Designing a nanobody against a Sphingobium acetyltransferase

Leucine and phenylalanine side chains lie beside aspartates and exposed backbone at this site on a GCN5-related N-acetyl-transferase family protein from Sphingobium. The chemical problem was to cover the greasy patches without depriving the polar groups of hydrogen-bond partners.

Target sequence: MDELQNVRDNEGEGRYELEGEGGTAIATYDRRDGALVFTHTQVPKALEGQGIASRLIAGALADVREKGLKVVPLCGFVAGYLDRHPEDQDLLALDAPG

Starting nanobody: EVQLQASGGGLVQAGGSLRLSCAASGRTDGIMLSAWFRQAPGKEREFVTAIFKSGRSPSYTDSVKGRFTISRDNAKNTVYLEMNSLKPEDTAVYYCATLALLSGSSGSYGPAYRYWGQGTQVTVSS

All structures and binding effects here were model predictions, and experiments might show something different. Numbering runs sequentially along each chain, with no antibody scheme. Target residues are marked as such, and all others are the binder's. Each mutant was compared with the parent sequence, the best design up to that point.

1. S57V, Y109L and R114N came together. S57 had touched target P86, Y109 had covered target T41, V43 and F77, and R114 had lain against target L74 and L94 while hydrogen-bonding to target backbone. The swaps yielded a binder predicted to grip less firmly than the parent. The pose moved, V57 and N114 lost touch, and the backbone of L109 bonded to target R32. G110 and A112 lost their backbone bonds to target G76 and L74, a likely cost that no single swap could be blamed for.

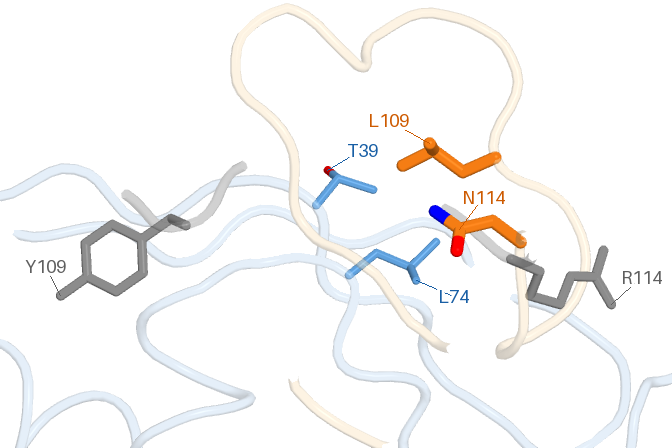
Y109L and R114N near target T39 and L74, with the old binder laid onto the new pose, old side chains gray, new ones orange and target residues blue. Each close-up shows one of several predicted models, with close polar atoms joined by dashes; the discussion ignores those that don't recur across predictions.

2. F52V, A112L and R114S replaced R114 and two other contact residues. F52, in CDR2, had rested against target L82, D83, Q89 and L92, while A112, in CDR3, had met target L74 and C75. Binding was expected to be far weaker. No reliable pose emerged, perhaps because several parts of the interface were disturbed at once.

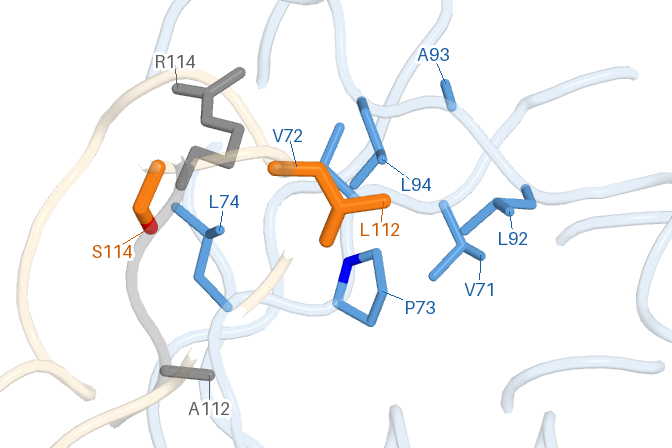
R114S and A112L laid onto the earlier pose, near target P73, L74 and L94.

3. L33A shortened a CDR1 leucine that only grazed target L92 and L94. According to the prediction, the mutant bound far worse, and it could not be placed with confidence. Such light contacts did not explain this. The leucine may have supported the binder's own loops.

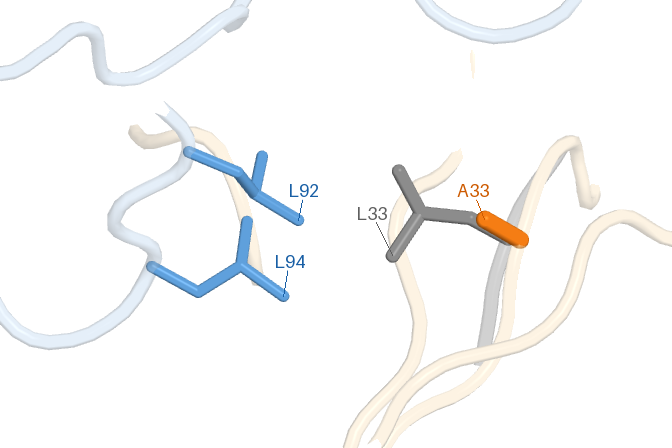
L33A laid onto the earlier pose, beside target L92 and L94.

4. S54N, A112L and R114K altered the serine that hydrogen-bonded to target D83, along with the two CDR3 residues at target L74. The computed outcome was a large loss of binding, with no dependable pose. A112L was shared with mutant 2, which made it a suspect, but it was never tested alone.

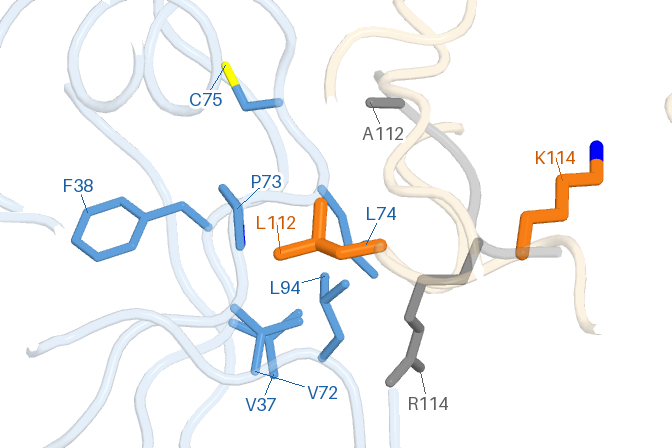
A112L and R114K laid onto the earlier pose, near target L74, C75 and L94.

5. M32S and A35D put polar groups into CDR1, where M32 had lain against target G76 and A79 and A35 had brushed target L94. Together they impaired predicted binding. S32 scarcely reached target A79, D35 made no lasting contact, and the binder shifted, taking F37 off target L94. Either the lost nonpolar cover or the new charge near a leucine could have been responsible.

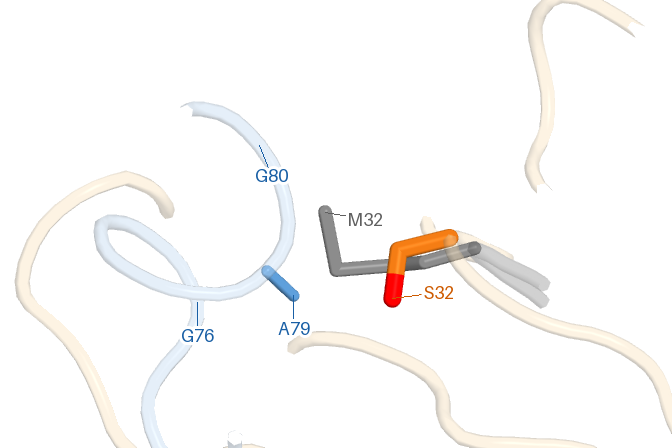
M32S beside target G76, A79 and G80.

6. S54T added a methyl group to the serine that bonded to target D83 through both backbone and side chain. The mutant was predicted to grip about as firmly as the parent, which was retained. T54 lost the backbone bond but kept the side-chain one and leaned against the aspartate, apparently an even trade.

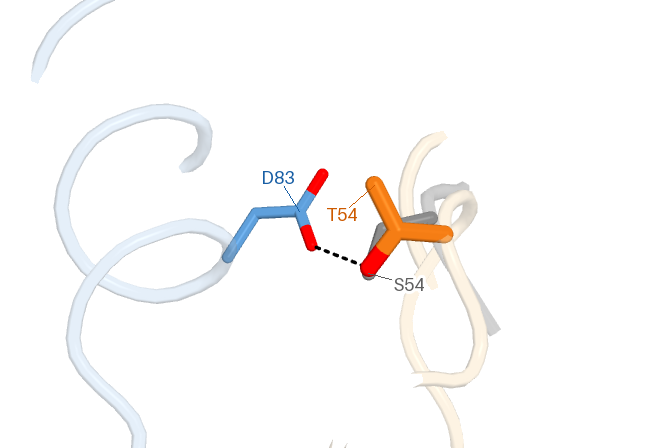
S54T beside target D83.

7. F52H placed a smaller, polar ring where phenylalanine had spanned target L82, D83, Q89 and L92. Weaker binding was expected. H52 hydrogen-bonded to target D83 but left the other residues, and S54 lost its side-chain bond to that aspartate. The new bond probably could not repay the lost hydrophobic contact.

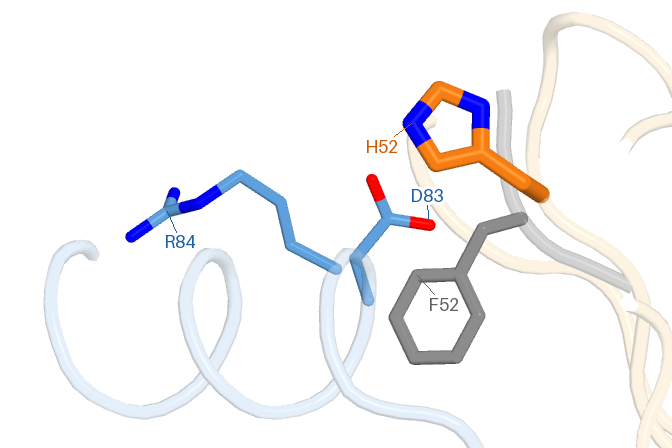
F52H near target D83 and R84, with the old binder laid onto the new pose.

8. R114L removed the arginine that had touched target L74 and L94 and bonded to the backbone of target L94 and A96. According to the prediction, this mutant bound better, and it became the parent sequence. L114 held no persistent contact, while S57 left target P86 and W116 left target D95, so contacts did not explain the gain. Leucine may simply have suited these nonpolar surroundings better than a charge.

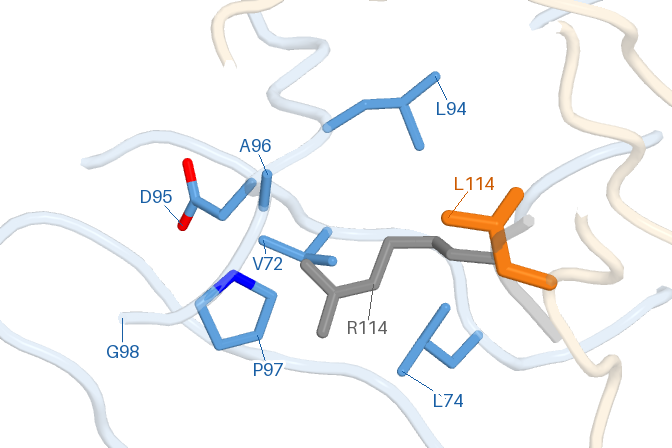
R114L near target L74, L94 and A96.

9. L99R and S108V changed two CDR3 residues. L99 had rested on target P73, and S108 had formed a backbone bond with target F77. The computed outcome was a severe loss of binding, and no trustworthy pose was found. A charge beside the proline or a branched side chain at 108 might each have upset the loop.

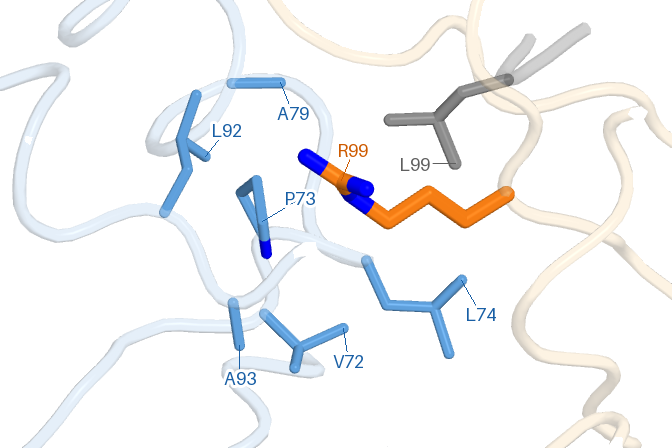
L99R near target P73 and L74.

10. F52Y added a hydroxyl to the ring against target L82, D83 and Q89, and G110N gave a side chain to the glycine bonded to target G76. The pair greatly impaired modelled binding and left the pose uncertain. The hydroxyl may have been poorly accommodated, or the close backbone approach may have needed glycine.

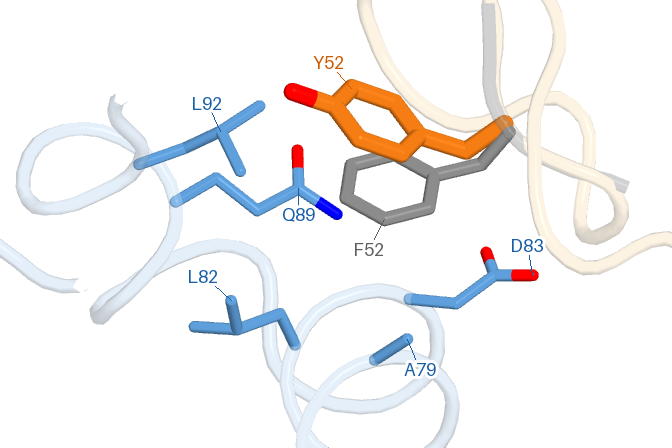
F52Y laid onto the earlier pose, near target L82, D83 and Q89.

11. L33Y, L99Y and P111G replaced leucines touching target L94 and P73, respectively, and a proline that skimmed target T39, H40 and L74 to G76. They yielded a binder predicted to grip far less firmly, without a credible pose. Bulkier rings and a looser CDR3 were both plausible causes.

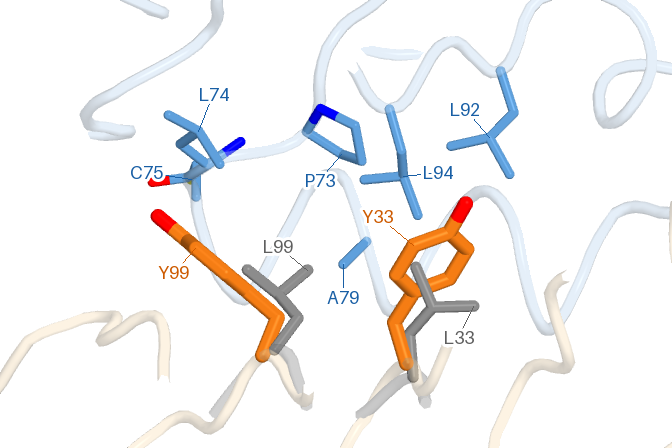
L99Y and L33Y laid onto the earlier pose, near target P73, L74 and L94.

12. S108P and Y113K changed the serine bonded to the backbone of target F77 and a tyrosine with no regular target contact. Binding was expected to be stronger, and both swaps were carried forward. P108 kept the bond, presumably through its carbonyl, since proline has no amide hydrogen, and K113 stayed clear of the target. Proline may have stiffened the loop, though its share of the gain was not isolated.

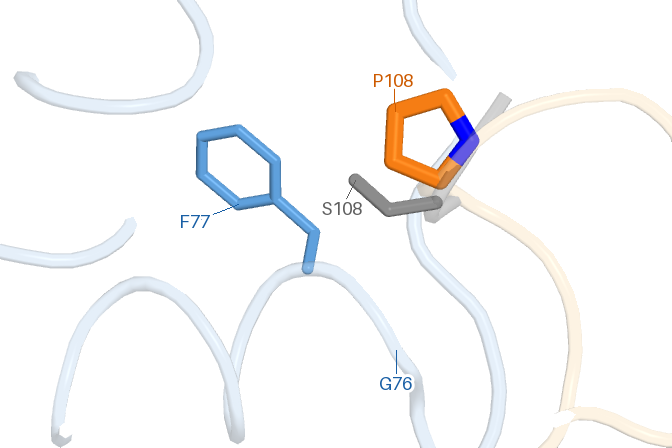
S108P beside target G76 and F77.

13. S57I, L101E and S105G lay at the margins. S57 had grazed target Q89, L101 had grazed target G76, and S105 had no consistent partner. According to the prediction, the mutant bound better, and all three swaps entered the parent sequence. Their contacts were essentially unchanged and offered no explanation. Loop shape or solvent exposure may have mattered.

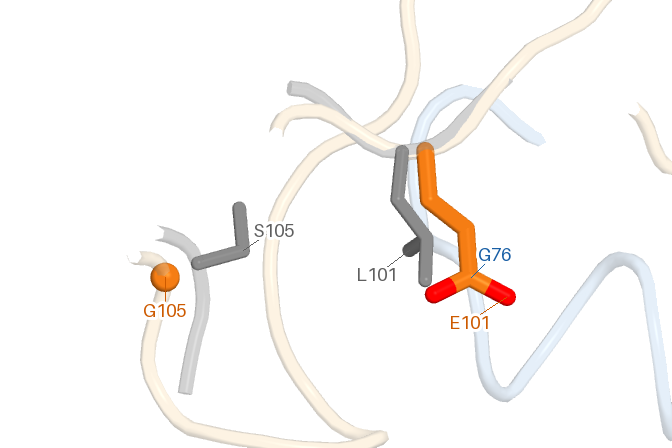
L101E and S105G, with target G76.

14. F52M, I57Y and L99G replaced the ring against target L82, D83 and Q89, the isoleucine just reaching target Q89, and the leucine on target P73. The computed outcome was a large loss of binding, with no convincing placement. Giving up both the rigid ring and the leucine side chain probably removed too much shaped, nonpolar surface.

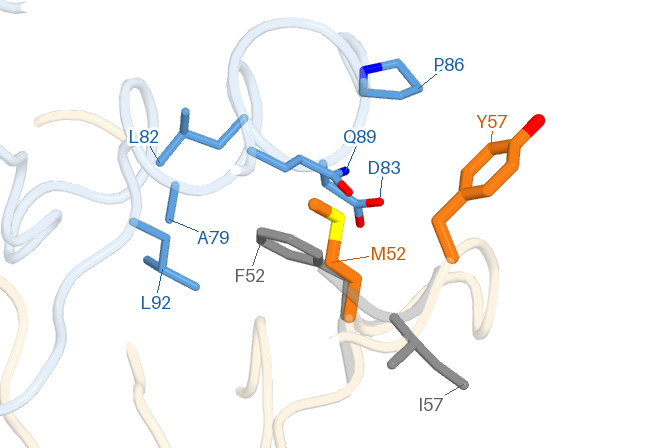
F52M and I57Y laid onto the earlier pose, near target L82, D83 and Q89.

15. Y109W enlarged a ring that covered target T41, V43, A53 and F77, at a residue whose backbone bonded to target H40 and T41. It had little effect on predicted binding, and tyrosine was kept. W109 covered the same residues, although the hydrogen bonds disappeared and L33 left target L92. The broader ring may have made up the difference.

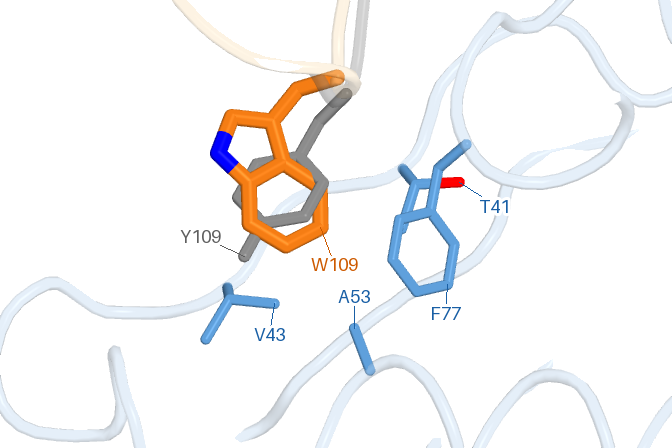
Y109W among target T41, V43, A53 and F77.

16. S106T changed a residue with no sustained target contact, and A112Y enlarged the alanine against target L74 and C75. The pair yielded a binder predicted to grip less firmly. T106 remained uninvolved. Y112 kept the backbone bond to target L74 and also reached target G76, but M32 lost its contact there. The ring may have displaced the methionine, although S106T could not be excluded.

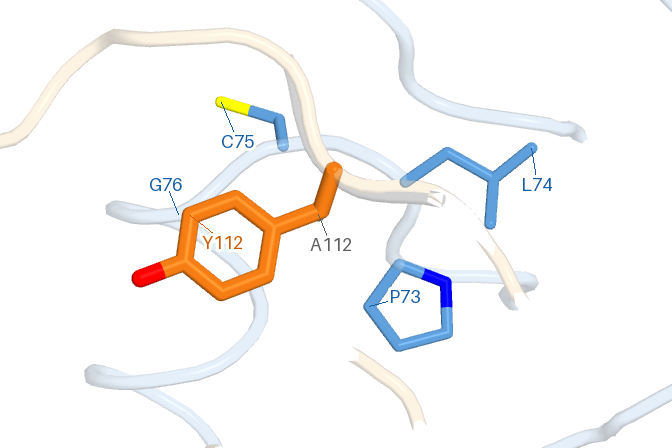
A112Y beside target L74, C75 and G76.

Mutant 13 was the best design overall, carrying S57I, L101E, S105G, S108P, Y113K and R114L. It had a confidently modelled interface and was predicted to bind far better than the starting nanobody.

Final sequence: EVQLQASGGGLVQAGGSLRLSCAASGRTDGIMLSAWFRQAPGKEREFVTAIFKSGRIPSYTDSVKGRFTISRDNAKNTVYLEMNSLKPEDTAVYYCATLAELSGGSGPYGPAKLYWGQGTQVTVSS

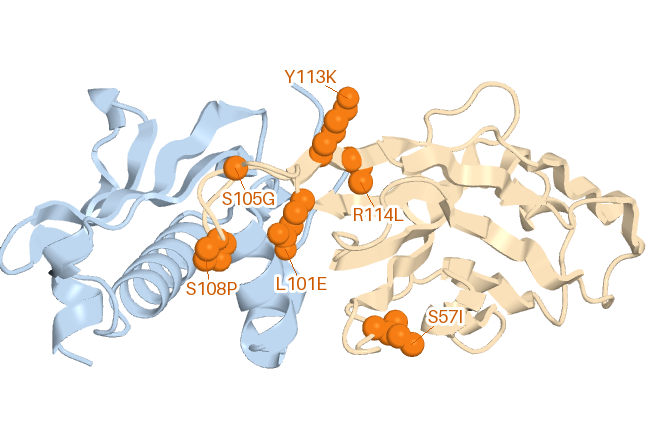
The final complex, with the target pale blue, the binder pale orange and side chains that differ from the start as orange spheres.

The predictions favored a CDR3 whose backbone bonded to target F77, G76 and L74 through P108, G110 and A112, with an aromatic ring at 109 over target T41, V43, A53 and F77. In CDR2 they favored phenylalanine at 52 against target L82, and a small hydroxyl residue at 54 for target D83. Nonpolar side chains supplied much of the rest: M32 at target G76 and A79, L99 at target P73, and L33, F37 and, in the final model, L114 around target L94.

The clearest changes to avoid were shortening L33 and making the ring at 52 polar. Replacing L99 or enlarging A112 also accompanied predicted losses, though only alongside other swaps. The predicted gains left these core residues intact and came from replacing the arginine at 114 and adjusting nearby loop positions.